Biochemist: What surface does this nanobody cover on its target, a CheX-like chemotaxis phosphatase protein from Pseudonocardiaceae?

Target: MTEALPVPKQVRDVLSDLFNKDVTVNIADVPSADDVSAVAVYTRDPGMTLHGVIGFDLQLAANAAAAMGLVPPGGAEACVEDGELSGLLTDILKEVCNILTVLFTRDGGPHVKFNALYTPAAAITGDIRPHLAALGNRLDLKVDIAGGYKGGMLSVVATP

Starting nanobody: QVQLQESGGGLVQPGGSLRLSCAASGSGVNFTPDGWYRQAPGKQREQVATIRVFVGTNYADSVKGRFTISRDNAKNTVYLQMNSLKPEDTAVYYCNARSFSISKPSTRSWGQGTQVTVSS

Predicted structure:
Amino acid sequence: MTEALPVPKQVRDVLSDLFNKDVTVNIADVPSADDVSAVAVYTRDPGMTLHGVIGFDLQLAANAAAAMGLVPPGGAEACVEDGELSGLLTDILKEVCNILTVLFTRDGGPHVKFNALYTPAAAITGDIRPHLAALGNRLDLKVDIAGGYKGGMLSVVATP
Amino acid sequence: QVQLQESGGGLVQPGGSLRLSCAASGSGVNFTPDGWYRQAPGKQREQVATIRVFVGTNYADSVKGRFTISRDNAKNTVYLQMNSLKPEDTAVYYCNARSFSISKPSTRSWGQGTQVTVSS
């Protein structure tokens, strides 16, 4: 039994299928905490134990949501200029995060579920923020989405 | 493998109603039945209605106010109530489930479809 995170190609393929667009990913450095604008929290049973988090910079959060919801790229650009997601793009990003639960799911592993999305950056609570900075079991990617959308940074971090 | 079974189609007069059902069965995959699509002869398959966890329901403009999508999670079944049917609603109706996995390619699973014919 391994709790290994997916390899970059597997993340790329999930995102490409989710958006129905070509996606490229590249391994990147751990982002600065100031660059993370949205965090999805994932829990496992029993007791809703924290299992992992997925962090997005604002550009990826907006563009991934827009691509998923078939909102034109200009709608994502407006959110980036405003410094926060619209209500519509926030709800669509929750749909994305719900599907991204598969990044933590393994045969024989615990049942993991999407718990909550925290955005904008000021809403990311102090009990979640250390998990974004945790070293060890993490995957940090530069993600690019075709079709006129912009890319951004994705961090997948699992708890030991 | 996920298997999808559509039912409830048939021949109906204009102004009539039908209720389509899509039952999903199978094992070993993450999937979420999320919508109904249709394909008329010589046309591309088009989205008719979707039902999502966070954004809710969405309908093609041509069916708004006439069609209602719903879901029974206990039965893993999605329904489409079609009222005030018109000849232009004539098509094969398909439901779909998307299955996402890190170890296998994601797929849209489609059933065989159910024919809806609206004519005098």

Structural biologist: A mostly helical face, where hydrophobic L18, I92, I99 and V102 lie among acidic D17, D91 and E95. The binder reaches it with CDR2 and CDR3. Numbering is sequential along each chain, rather than by an antibody scheme. All structures and binding outcomes here are computed, with no experiment behind them.

Biochemist: What does the first step, F100->L in CDR3, do?

Structural biologist: It is predicted to impair binding severely. F100 rests against target D17, L18 and I99, and with leucine no reliable pose emerges. The smaller side chain probably cannot replace the broad ring.

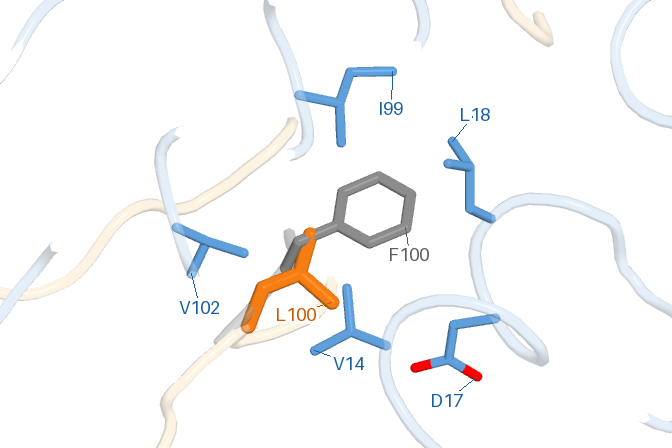
F100->L near target D17, L18 and I99, with the old side chain gray, the new orange and target residues blue. These views use one predicted model apiece and draw its polar contacts as dashes; the text counts only contacts that most of the models share.

Biochemist: And P105->R, in the same loop?

Structural biologist: Expect a stronger binder. Proline only grazes target D17, whereas arginine's long, positive side chain forms salt bridges with both D13 and D17. This becomes the incumbent, the design to beat.

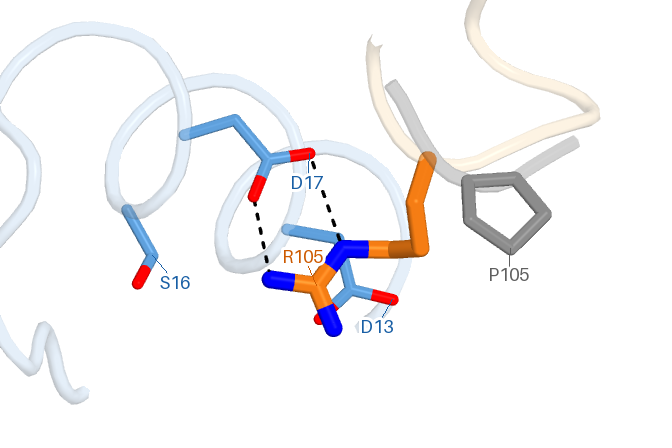
P105->R with target D13, S16 and D17.

Biochemist: What about S103->G nearby?

Structural biologist: The mutation is predicted to impair binding. Neither residue holds a target contact, yet binder V53 and F54 lose backbone hydrogen bonds to target E95. Glycine may loosen the loop, though the contacts don't establish that.

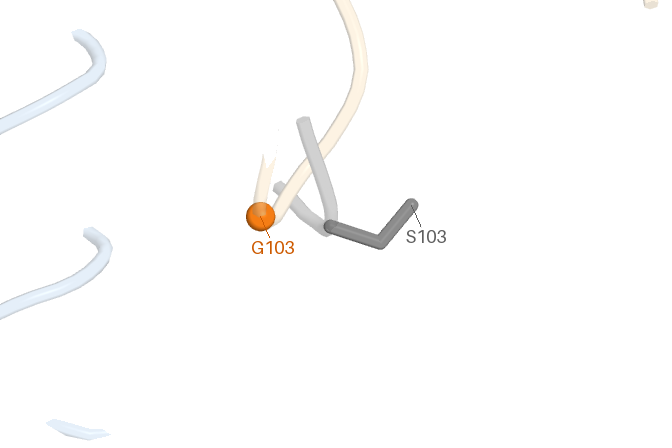
S103->G, with no target residue close enough to draw.

Biochemist: How does F100->L fare with R105 present?

Structural biologist: A much weaker binder is expected, again without a credible pose. The added salt bridges apparently cannot make up for the ring.

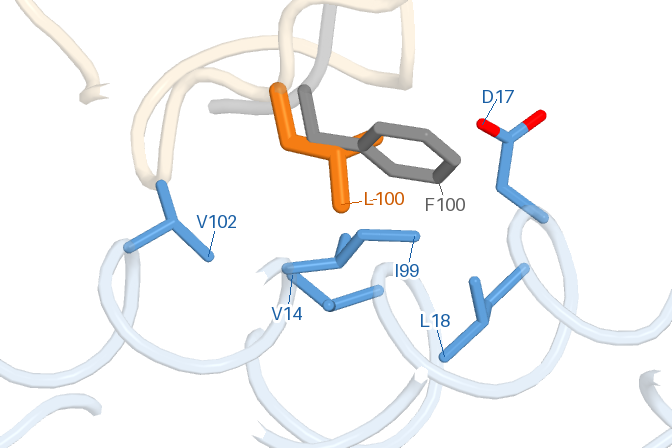
F100->L beside target L18, I99 and V102.

Biochemist: Next come R52->N, F54->H and V55->K in CDR2, with R105->Y.

Structural biologist: Together they are predicted to impair binding badly, leaving no dependable pose. Tyrosine cannot make R105's salt bridges, and more polar residues replace F54, against target F114, and V55, against I92. Any of the four could be responsible.

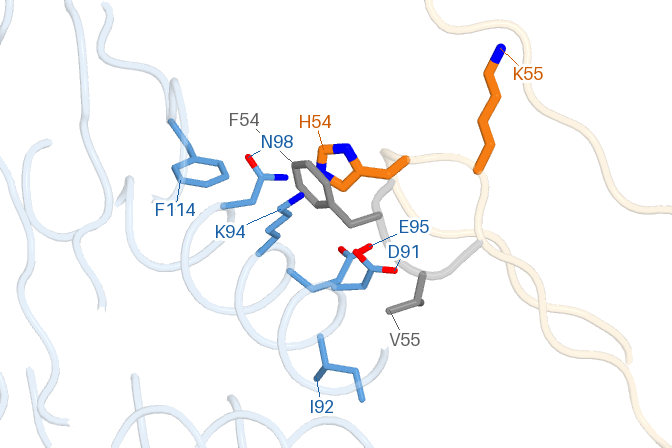
F54->H and V55->K laid onto the earlier pose, near target I92, E95 and F114.

Biochemist: And V53->A in CDR2 with S106->A in CDR3?

Structural biologist: The pair is predicted to improve binding, and both are kept. The pose shifts: A53 nestles against target M68 and I92, where valine instead made a backbone hydrogen bond to E95. Binder R52 gains hydrogen bonds to the target backbone at F19 and A67, while A106 retains serine's backbone bond to D17. A smaller residue 53 may permit the reseating, but neither mutation appears alone.

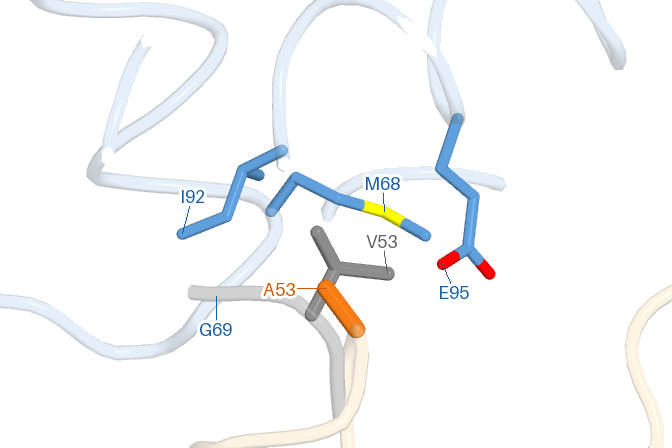
V53->A, the old binder laid onto the new pose, with target M68, I92 and E95.

Biochemist: What of G28->F in CDR1, N58->D in CDR2, and R98->S and F100->I in CDR3?

Structural biologist: That should be a far weaker binder, with no convincing pose predicted. Both the F100 ring and the arginine that hydrogen-bonds to target D17's backbone are removed. Positions 28 and 58 had little or no contact, but cannot be cleared of blame.

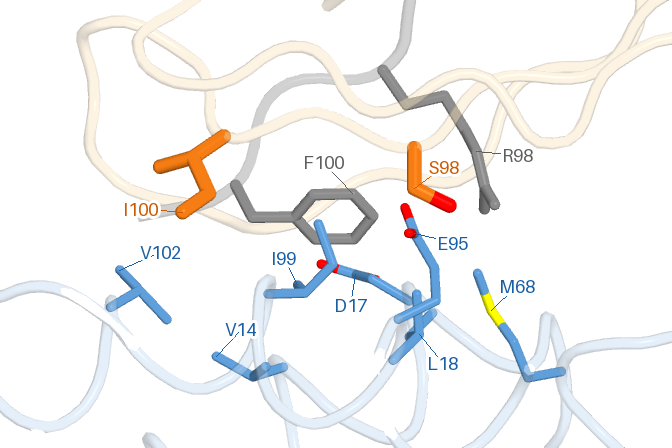
F100->I and R98->S near target D17, L18 and I99.

Biochemist: Then G56->I in CDR2 and S101->I in CDR3?

Structural biologist: This step is predicted to impair binding. I56 settles against target G69 and I101 only brushes V102, while binder R52 loses its hold on target A67, M68 and G69. The added bulk may displace it.

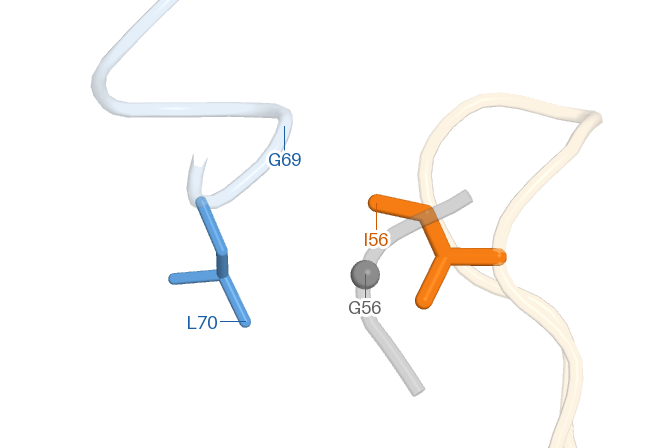
G56->I beside target G69 and L70.

Biochemist: How about F100->G with A106->Y?

Structural biologist: A far weaker binder is expected, and no trustworthy pose appears. Glycine offers nothing to cover target L18 and I99, and tyrosine might crowd D17, where alanine fits.

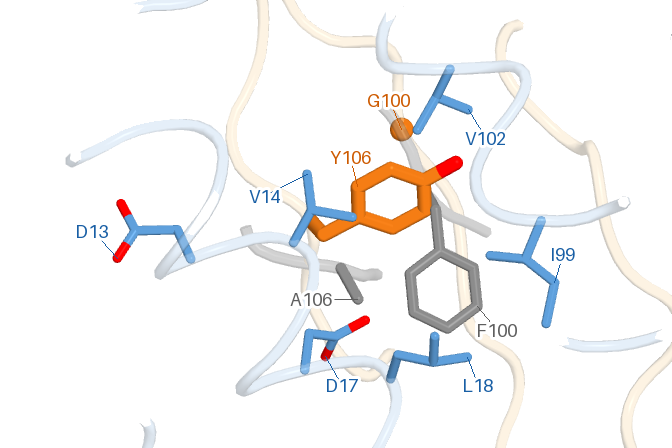
F100->G and A106->Y near target D17, L18 and I99.

Biochemist: Does K104->E, a charge reversal in CDR3, matter?

Structural biologist: Predicted binding is essentially unchanged. Neither side chain steadily touches the target, which probably explains the indifference. The incumbent keeps lysine.

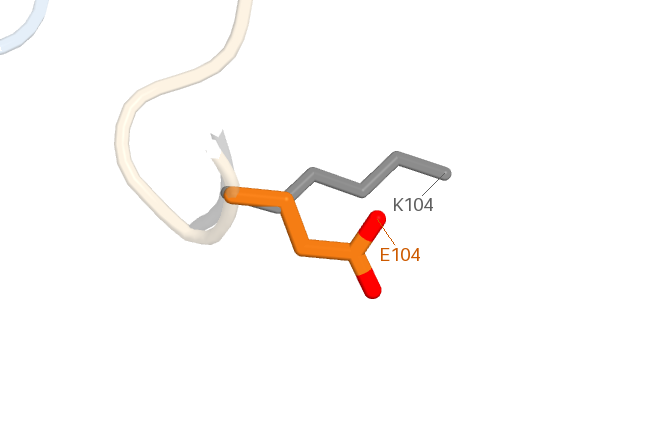
K104->E, with no target residue within drawing range.

Biochemist: And G28->V with F100->I?

Structural biologist: They are predicted to impair binding sharply. Position 28 stays out of contact. I100 still meets target D17 and I99 but misses L18, and binder I102 loses its backbone hydrogen bond to target Q10. This suggests that hydrophobicity at 100 is insufficient without the ring's size and shape.

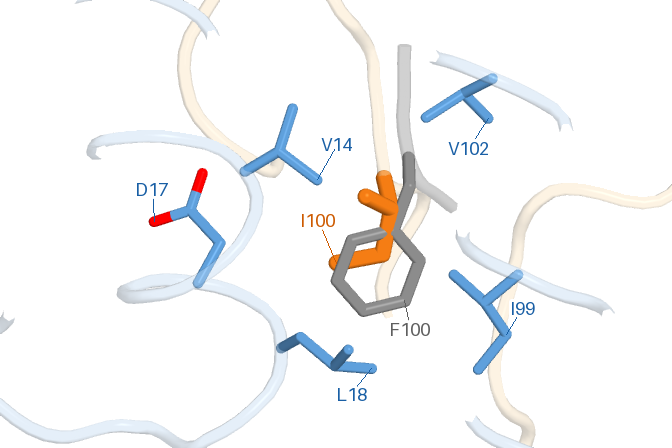
F100->I with target D17, L18 and I99.

Biochemist: What about R52->G, F54->L, N58->K and S101->G?

Structural biologist: The variant is expected to be a much weaker binder, lacking any reliable pose. Glycine gives up R52's hydrogen bonds to the target backbone at F19, A67 and M68, a plausible cause. But F54, now against target L88, D91 and I92, changes too, and the effects cannot be separated.

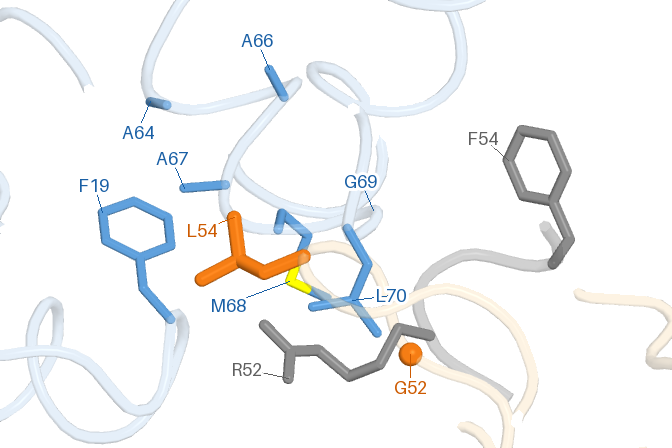
R52->G and F54->L laid onto the earlier pose, near target F19, A67 and M68.

Biochemist: And R52->Y, F54->W, F100->N and I102->T?

Structural biologist: These are predicted to impair binding heavily, with no credible pose. Polar residues replace F100 and I102, which lies against target P6, Q10 and L103, probably sacrificing hydrophobic burial. The bulky CDR2 rings may also fit poorly.

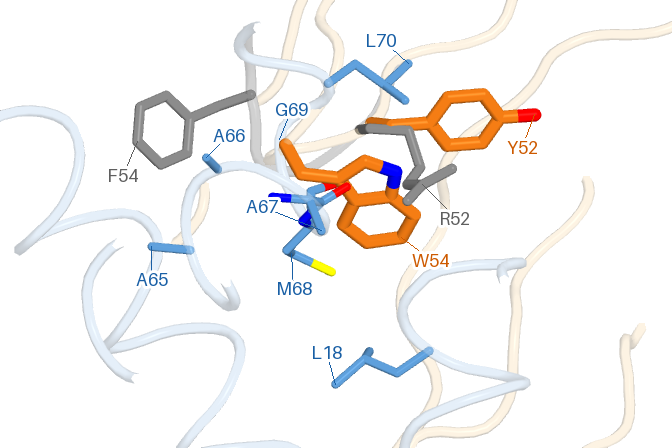
F54->W and R52->Y laid onto the earlier pose, near target A67, M68 and L70.

Biochemist: Next are N30->V and T32->I in CDR1, T57->P in CDR2 and I102->L in CDR3.

Structural biologist: A stronger binder is expected, and all four enter the incumbent. V30 adds target T101 to asparagine's contact with V102, and I32 leans on I99, which threonine only skimmed. L102 preserves isoleucine's contacts, and position 57 makes none. Binder S27 gains a hydrogen bond to target D107, though R52 loses some of its own. Better hydrophobic coverage by CDR1 may explain the gain, but no mutation is isolated.

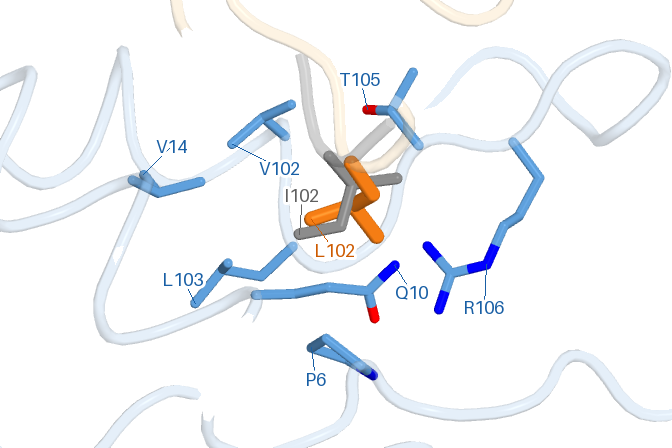
I102->L with target P6, Q10 and L103.

Biochemist: What does F31->V in CDR1 do?

Structural biologist: It is predicted to improve binding, so it stays. The contacts don't say why: neither residue engages the target, and hydrogen bonds to target G108 and N98 disappear elsewhere.

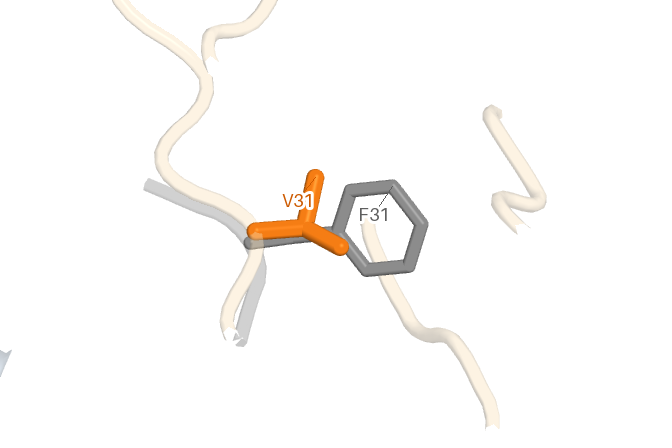
F31->V, with no target residue near enough to show.

Biochemist: And F54->G with G56->I?

Structural biologist: This combination is predicted to improve binding and is retained. Position 54 gives up target D91 and I92, while I56 meets G69. Binder A53 regains target M68 and I92, and R52 regains G69. Removing the ring may let CDR2 settle closer. Since I56 also featured in a losing step, its value may depend on its partners.

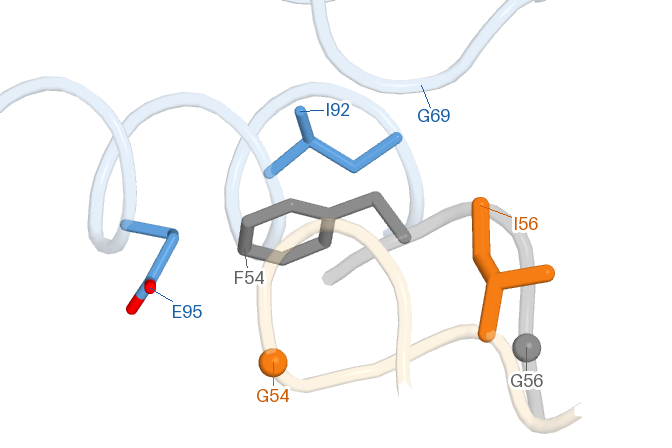
F54->G and G56->I, the old binder laid onto the new pose, with target G69, I92 and E95.

Biochemist: Which design is best overall?

Structural biologist: That one, expected to be a far stronger binder than the start, with a confidently modelled interface.

Final nanobody: QVQLQESGGGLVQPGGSLRLSCAASGSGVVVIPDGWYRQAPGKQREQVATIRAGVIPNYADSVKGRFTISRDNAKNTVYLQMNSLKPEDTAVYYCNARSFSLSKRATRSWGQGTQVTVSS

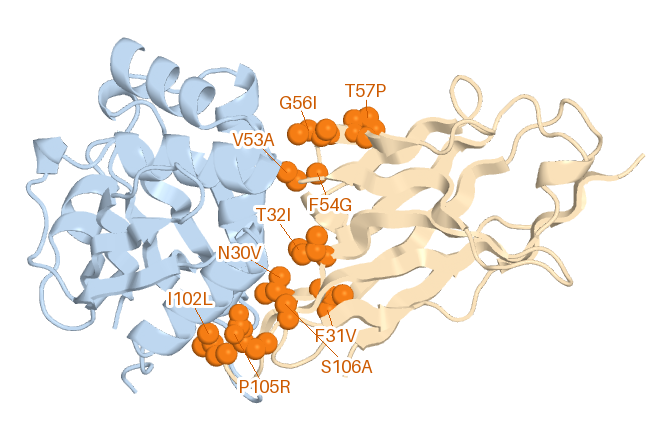
The final complex, target pale blue and binder pale orange, with changed side chains as orange spheres.

Biochemist: So what does this target want?

Structural biologist: The predictions favor phenylalanine at binder 100, covering target L18, I99 and V102, and arginine at 105, pairing with D13 and D17. Aliphatic side chains suit 102, against target P6 and L103, and apparently 30 and 32, against V102 and I99. Small residues at 53 and 54 seem to help CDR2 fit by target M68 and I92.

The best model also has binder R52 and R98 hydrogen-bonding to the target backbone, A106 against target D17, and framework R71 forming a salt bridge with target E95. The predictions argue against glycine at 103 and, above all, replacing F100. Changing R52 also looks risky, though that evidence comes only from combined mutations.